# Side-chain changes in a nanobody designed against KhpA

The starting design is a 116-residue nanobody modelled against the RNA-binding protein KhpA from Actinomycetota. Its structures and all shifts in binding described here are computed, not measured.

Target sequence: MSDAQTANATLAPTASSVLTHIVKSIVDTPDAVKIESIEDEGKIILEVRVAEGDLGRVIGRRGRTAQSIRAVVRAAASRDNAEVDVDFLDD

Starting design: QLQLVESGGGLVQAGGSMRLSCAASGSYFRGRMGWHRQAPGKQRELVAAISRRRTTYDDSVKGRFTISRDNTKNTVYLQMNSLKVEDTAVYYCARIHPDPGYPNYWGQGTQVTVSS

A model of the two together, with the target as the first chain:
């Protein structure tokens, strides 16, 4: 199995747009937000990278913020006819 | 789903060297990866971790162990030099997710035994 495809945000466009908007609204450095989509086993993974100091903001205490973001983004993905997941990366 | 398989362990004399490999398979291999070890009767402890921009090491292995990553082969390595008897343990490759709502992934482990 090859690595995940290099992706534009077009695999799940509604989900990606909603995710981008939410994350940029939360972080201290919106211009550092990068979201890429890849396909993995029939699911679209929305990879989120933020500035180093912003990761805790998007994950939140006990992961509660990340859970809420995923719920909203998954609901938006119905418009894309896609199963999505959101992965906040610790680069 | 991410699967991790360790290899390269075995028996080595003190002062010797050994390289462990962790092959990641499945369609997804991103983020911070680490090597942990568990000696008999002890808790599993982090040995080394690598992300795109950083490496970290337990103090007991600094200067002797080097973690590295080859994304074209989906493989993480642990080069172990100047091995000591106290390095004897089962070594596990892991993906420990920063989001506690996400699963962590562990390999099944590879035994490293350092004899005097």
């Amino acid at each position: 199995m090859s690595d995940a495809q290099t992706a534009n945000a077009t695999l799940a466009p509604t989900a990606s747009s909603v995710l981008t908007h939410i994350v940029k609204s939360i972080v201290d450095t919106p211009d550092a937000v990068k979201i890429e989509s890849i396909e993995d086993e029939g699911k679209i993974i929305l990879e989120v990278r933020v500035a180093e100091g912003d990761l805790g903001r998007v994950i939140g205490r006990r992961g509660r913020t990340a859970q809420s973001i995923r719920a909203v983004v998954r609901a938006a993905a119905s418009r894309d006819n896609a199963e999505v997941d959101v992965d906040f990366l610790d680069d | 789903q991410l699967q991790l398989v360790e290899s390269g362990g075995g028996l080595v004399q003190a002062g010797g060297s050994m390289r462990l490999s962790c092959a990641a398979s499945g369609s997804y291999f991103r983020g911070r990866m680490g090597w942990h070890r568990q000696a008999p009767g002890k808790q599993r402890e982090l040995v080394a971790a690598i992300s795109r921009r950083r490496t970290t090491y337990d103090d007991s292995v600094k200067g002797r162990f080097t973690i590295s990553r080859d994304n074209t082969k989906n493989t993480v390595y642990l080069q172990m030099n100047s091995l000591k008897v106290e390095d004897t343990a089962v070594y596990y490759c892991a993906r420990i997710h920063p989001d506690p709502g996400y699963p962590n992934y562990w390999g099944q482990g590879t035994q490293v035994t350092v004899s005097s």

Numbering is sequential along each chain and follows no antibody scheme. In the binder's CDR1 loop, Ser27, Tyr28 and Arg30 meet the target's strands around Asp40, Glu47 and Asp87. CDR2 presents arginines to the target's acidic loop residues Glu52 and Asp91. CDR3 sets Pro98 and Asp99 against the target's helical residues Leu55, Ile59 and Arg70, while its Tyr102 lies along the target strand from Asp85 to Asp87. Each trial alters the working design, meaning the best design so far.

## 1. Arg53Phe

Arg53Phe probably makes a worse binder, according to the model. In CDR2, the arginine only grazes target Asp91, whereas phenylalanine rests against it. An aromatic ring may be a poorer neighbour for this acidic chain end than a positive charge, despite the closer contact. Arg53 stays.

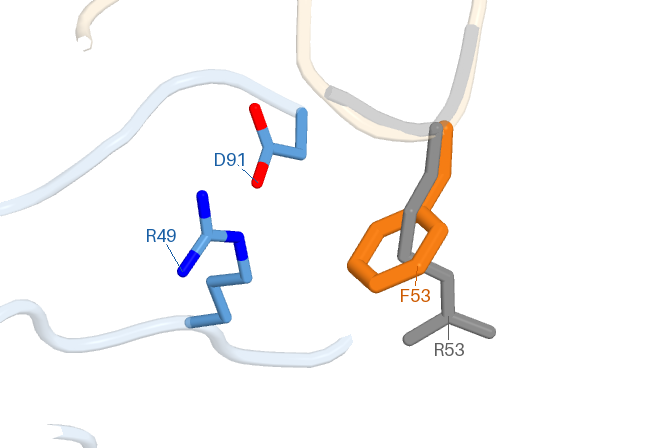
Arg53Phe near target Arg49 and Asp91, with the old binder laid onto the new pose, the old side chain gray, the new one orange and target residues blue. Here and below, any dashes link polar atoms that lie close in one sampled model; the discussion ignores those that don't recur across predictions.

## 2. Asp99Thr

The Asp99Thr variant's predicted engagement with the target fades sharply. Asp99 in CDR3 lies against target Ile59 and forms a salt bridge with target Arg70. With threonine, the binder cannot be placed reliably. Loss of the charge pair is a plausible cause, and the change is dropped.

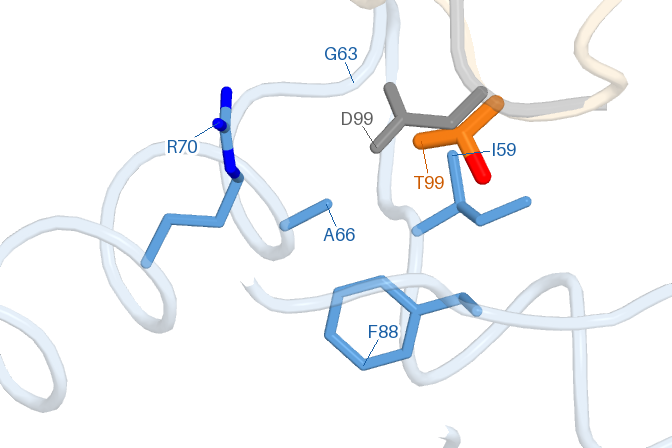
Asp99Thr with target Ile59, Gly63, Ala66, Arg70 and Phe88.

## 3. Arg95Gly

The computed consequence of Arg95Gly is greatly weakened binding. Arg95 in CDR3 has only marginal contact with target Asp87 and Leu89, yet the glycine variant yields no dependable complex. Such light contacts hardly explain the loss. The arginine may offer a useful charge or support a loop that glycine would loosen, and it is retained.

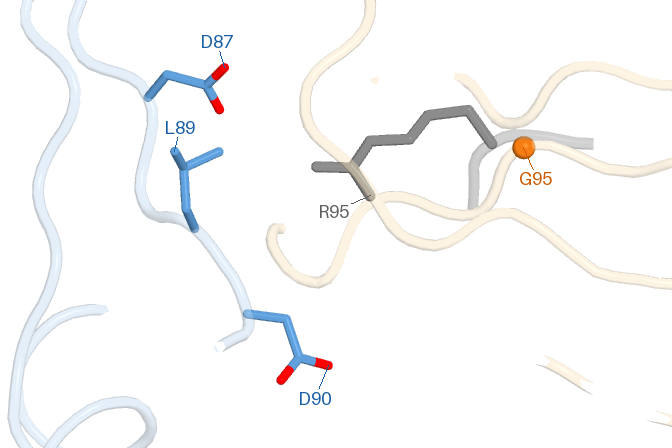
Arg95Gly with target Asp87, Leu89 and Asp90.

## 4. Ser27Gly

In terms of predicted binding, Ser27Gly is a step backward from the working design. Ser27 in CDR1 sits against target Asp40 and hydrogen-bonds to it, while glycine makes no lasting contact. Giving up that interaction with nothing in exchange probably accounts for the decline. Ser27 stays.

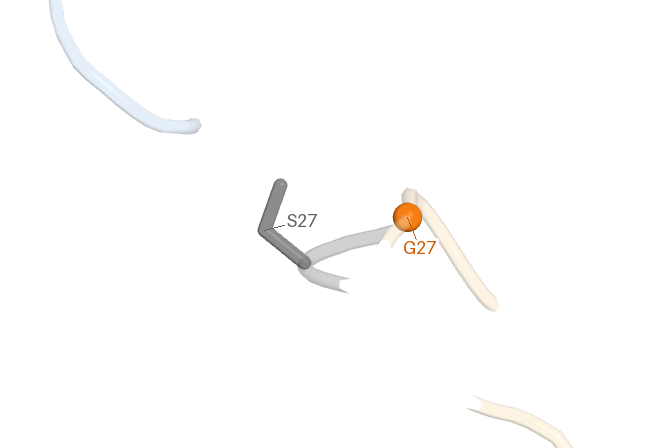
Ser27Gly, with the old binder laid onto the new pose and no target residue near enough to draw.

## 5. Asp99Asn

With Asp99Asn, binding to the target drops steeply, per the model. Asparagine nearly matches aspartate in size and shape, but its neutral amide cannot form the salt bridge to target Arg70. The variant has no trustworthy placement, which suggests that charge matters here and polarity alone is insufficient. The change is discarded.

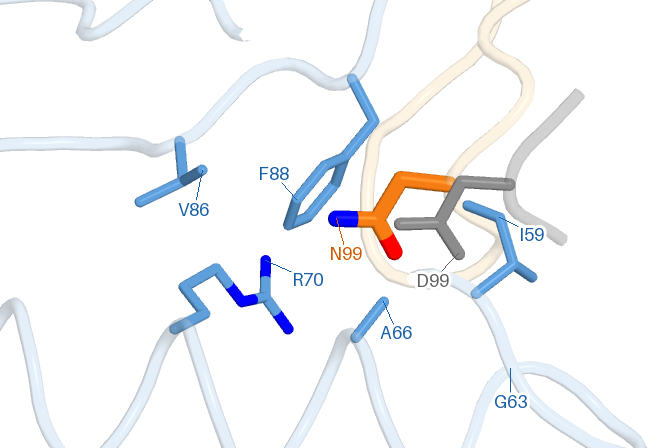
Asp99Asn with target Ile59, Gly63, Ala66, Arg70, Val86 and Phe88.

## 6. Tyr28Leu

The binder bearing Tyr28Leu is predicted to hold the target better than the working design. Tyr28 in CDR1 lies across target Ile38, Ile45, Glu47 and Asp87, hydrogen-bonding to both acids. Leucine keeps no persistent contact, so the contacts do not explain the gain. Possibly the bulky ring hinders the seating of the other loops. Leu28 is carried forward.

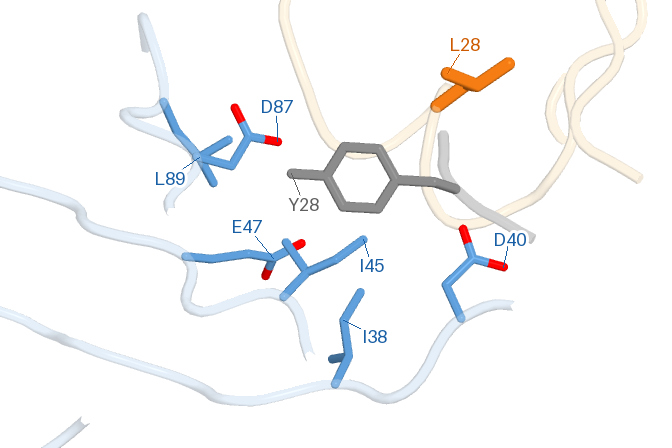
Tyr28Leu with target Ile38, Asp40, Ile45, Glu47, Asp87 and Leu89.

## 7. Pro103Arg

Pro103Arg is modelled as a probably poorer binder. Neither residue at this CDR3 position touches the target consistently, but binder Pro98 loses its contact with target Phe88. Because proline restricts the backbone, Pro103 may help shape the part of the loop that does reach the target. It is kept.

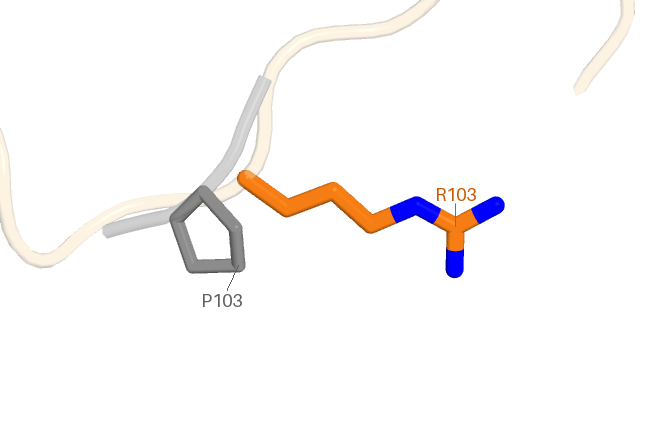
Pro103Arg, with no target residue near enough to draw.

## 8. Asp99Met

The Asp99Met variant's engagement is expected to fall markedly. In the working design, Asp99 touches target Ile59 and Ala66 while pairing with target Arg70. Methionine could in principle suit the two nonpolar residues, but no reliable arrangement emerges. As with threonine and asparagine, the missing negative charge is the likely cause. Asp99 remains.

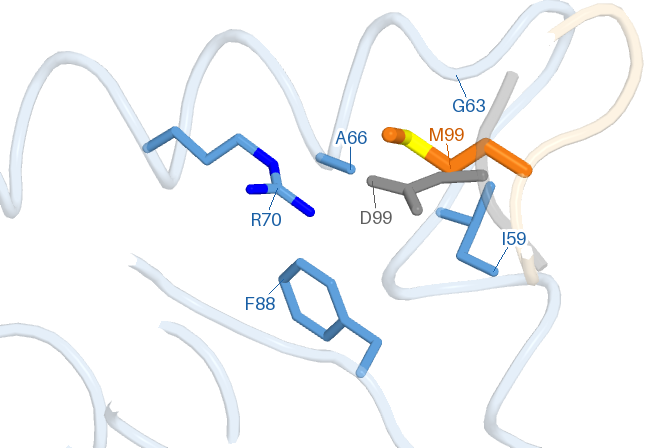
Asp99Met with target Ile59, Gly63, Ala66, Arg70 and Phe88.

## 9. Pro98Arg

The predicted consequence of Pro98Arg is much weaker binding. Pro98 in CDR3 nestles against target Leu55, Phe88 and Asp90, whereas the arginine variant cannot be positioned with confidence. A compact, rigid ring probably suits this largely hydrophobic patch better than a long, charged chain. The working design is unchanged.

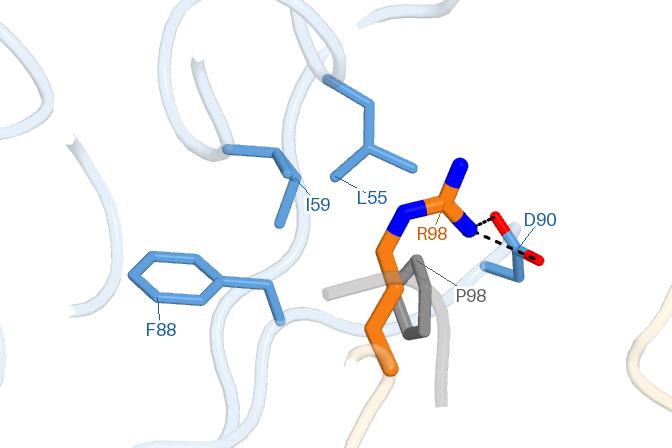
Pro98Arg with target Leu55, Ile59, Phe88 and Asp90.

## 10. Ser51Lys

For modelled binding, Ser51Lys is a large step backward. Ser51 in CDR2 hydrogen-bonds to the backbone of target Asp91. Lysine gives up that bond, stays against Asp91 and adds a salt bridge to target Asp90. Elsewhere, binder Arg32 gains a backbone hydrogen bond with Asp90, and binder Pro98 leaves target Leu55 and Phe88 for Ile59. The longer side chain may gain its charge pair at the expense of CDR3 packing. Ser51 stays.

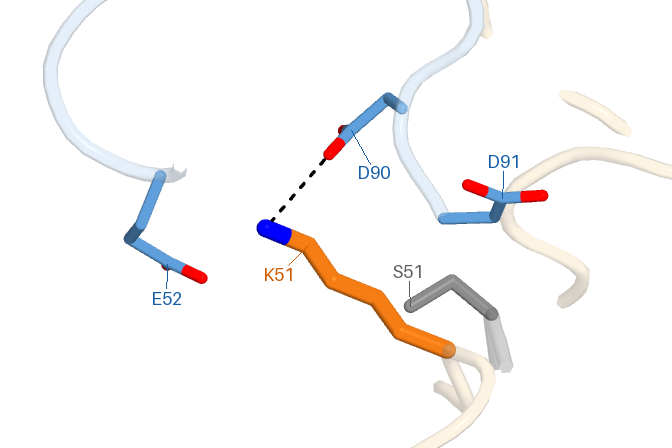
Ser51Lys with target Glu52, Asp90 and Asp91.

## 11. Ser27Tyr

With Ser27Tyr, computed binding holds about steady. The hydrogen bond to target Asp40 disappears, but the ring leans on target Ile45, and binder Pro98 picks up target Ile59. New nonpolar contact may offset the lost bond, a compensation that glycine cannot offer. The working design keeps serine.

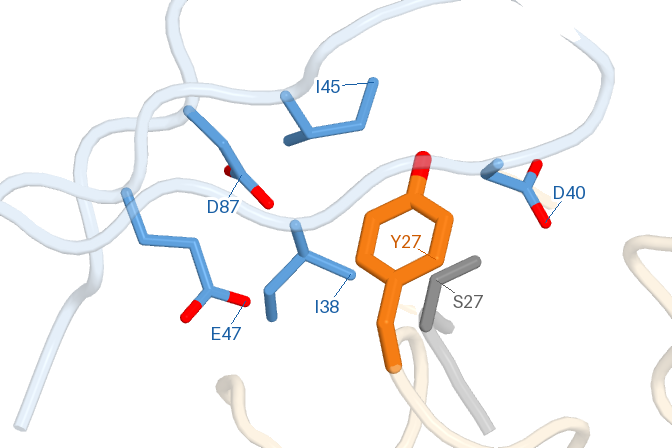
Ser27Tyr with target Ile38, Asp40, Ile45, Glu47 and Asp87.

## 12. His97Ser

The binder bearing His97Ser is expected to adhere better than the working design. His97 in CDR3 hydrogen-bonds to target Asp87, whereas serine merely brushes target Phe88. Binder Pro98 also loses contact with Phe88, and binder Tyr102 with target Arg70. These losses do not account for the improvement, although a smaller residue might ease crowding in the loop. Ser97 joins Leu28 in the working design.

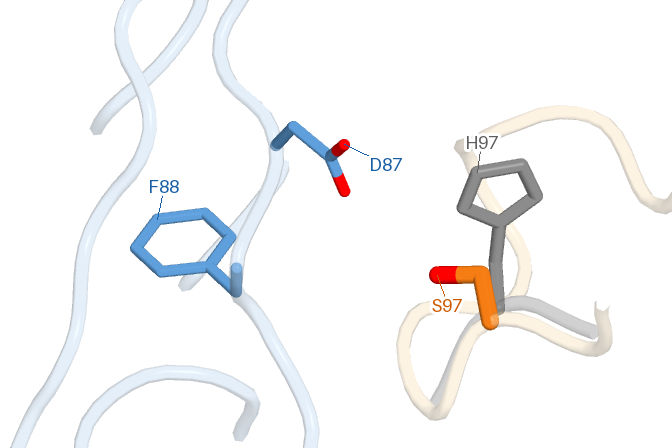
His97Ser with target Asp87 and Phe88.

## 13. Arg52Asn

Arg52Asn is probably a neutral change, by prediction. Arg52 in CDR2 touches target Asp91 and the like-charged target Arg49. Asparagine removes that repulsion and hydrogen-bonds to Asp91. Binder Arg32 gains a backbone hydrogen bond with target Asp90 and binder Arg53 reaches target Glu52, while binder Arg30 leaves target Ile38. The gains may be balanced by this loss and by less positive charge near the acidic tail. The change is not adopted.

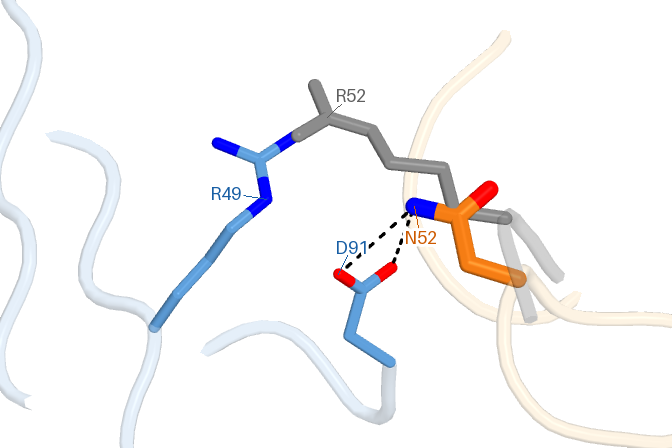
Arg52Asn with target Arg49 and Asp91.

## 14. Gly101Asp

The Gly101Asp variant's modelled engagement fades severely. Gly101 in CDR3 skims target Arg70, and aspartate makes only glancing contact with target Gly63, Gln67 and Arg70, forming no salt bridge. Binder Arg53 and Arg54 gain contacts with target Asp91, but binder Tyr102 loses target Val86. The loop may need glycine's small size or backbone freedom to seat the neighbouring ring. Gly101 stays.

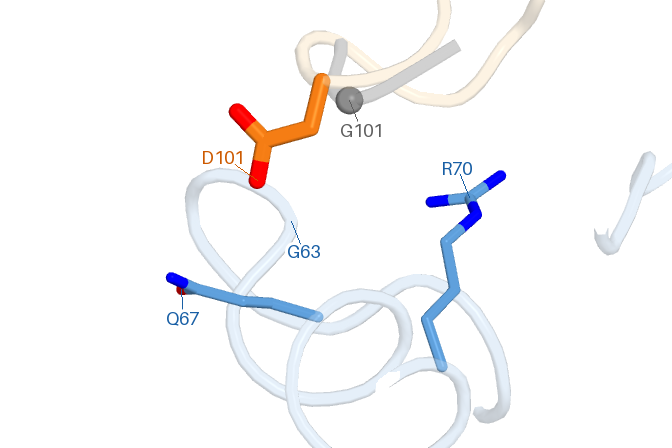
Gly101Asp with target Gly63, Gln67 and Arg70.

## 15. Arg30Lys

The computed consequence of Arg30Lys is strengthened binding. Arg30 in CDR1 forms salt bridges with target Glu36 and Glu47 and touches target Ile38. Lysine keeps only the Glu47 bridge, trades Ile38 for target Leu89 and remains near the like-charged target Arg49.

Elsewhere, binder Leu2 meets target Ile38, binder Arg53 meets target Glu52, and binder Arg32 gains a backbone hydrogen bond with target Asp90. Binder Ser27 and Ser51 lose their hydrogen bonds, and binder Arg52 no longer lies close to target Arg49. The benefit may come from this broader resettling. Lys30 is carried forward.

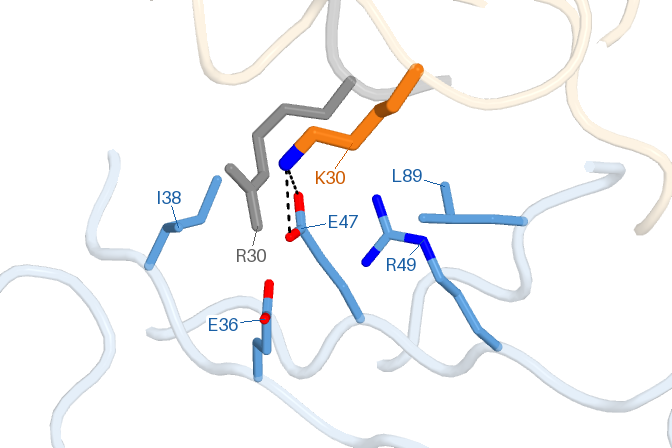
Arg30Lys with target Glu36, Ile38, Glu47, Arg49 and Leu89.

## 16. Tyr102Asn

In predicted binding, Tyr102Asn falls far behind the working design. The CDR3 tyrosine covers target Asp85, Val86 and Asp87, whereas asparagine contacts only target Arg70. Binder Arg54 also loses its salt bridge with target Asp90. A small amide probably cannot replace the broad surface that the ring lays along the strand. Tyr102 is retained.

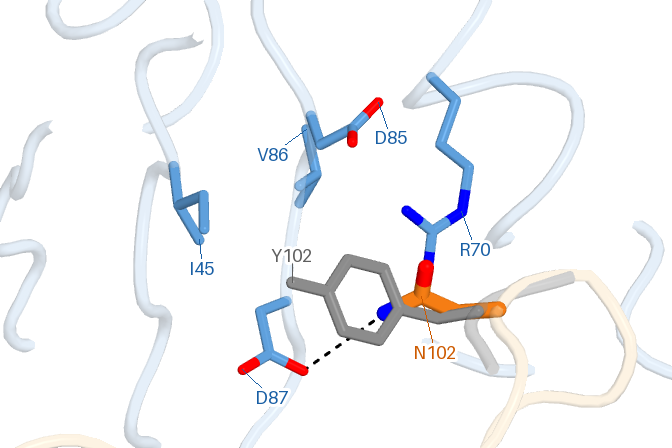
Tyr102Asn with target Ile45, Arg70, Asp85, Val86 and Asp87.

## The final design and what the target favors

The best design overall is Tyr28Leu + Arg30Lys + His97Ser. It has a confidently modelled interface and is predicted to bind far better than the start.

Final design: QLQLVESGGGLVQAGGSMRLSCAASGSLFKGRMGWHRQAPGKQRELVAAISRRRTTYDDSVKGRFTISRDNTKNTVYLQMNSLKVEDTAVYYCARISPDPGYPNYWGQGTQVTVSS

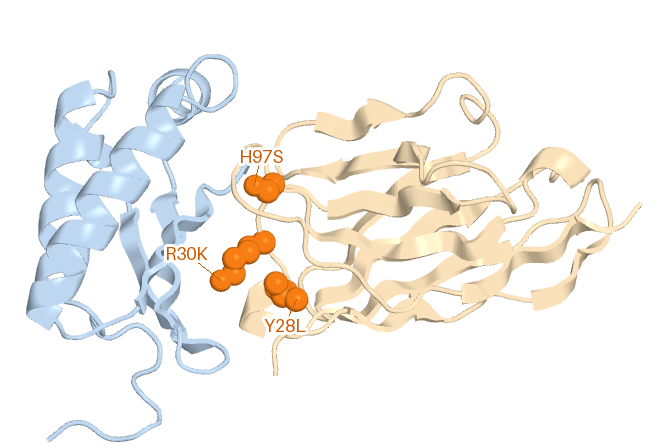
The whole final complex, with the target pale blue, the binder pale orange and the side chains that differ from the start as orange spheres.

The predictions favor an interface carried by the binder's CDR3: a compact proline at 98 against target Leu55 and Phe88, a negative charge at 99 for target Arg70, and a broad aromatic ring at 102 along the target strand. They also favor keeping binder Arg95, which pairs with target Asp87 in the final complex, along with binder Gly101 and Pro103, which probably shape the loop.

Around this core, positive side chains suit the target's acids. Binder Lys30, Arg53 and Arg54 pair with target Glu47, Glu52 and Asp90, respectively. At binder positions 28 and 97, the smaller leucine and serine are preferred to the original rings, even at the cost of hydrogen bonds. Position 27 tolerates tyrosine, and position 52 tolerates asparagine.

The predictions argue against neutralizing binder position 99, placing glycine at 27 or 95, or swapping Arg53 for phenylalanine. They also disfavor the larger, charged residues tried at 51, 98, 101 and 103, even where a new salt bridge forms.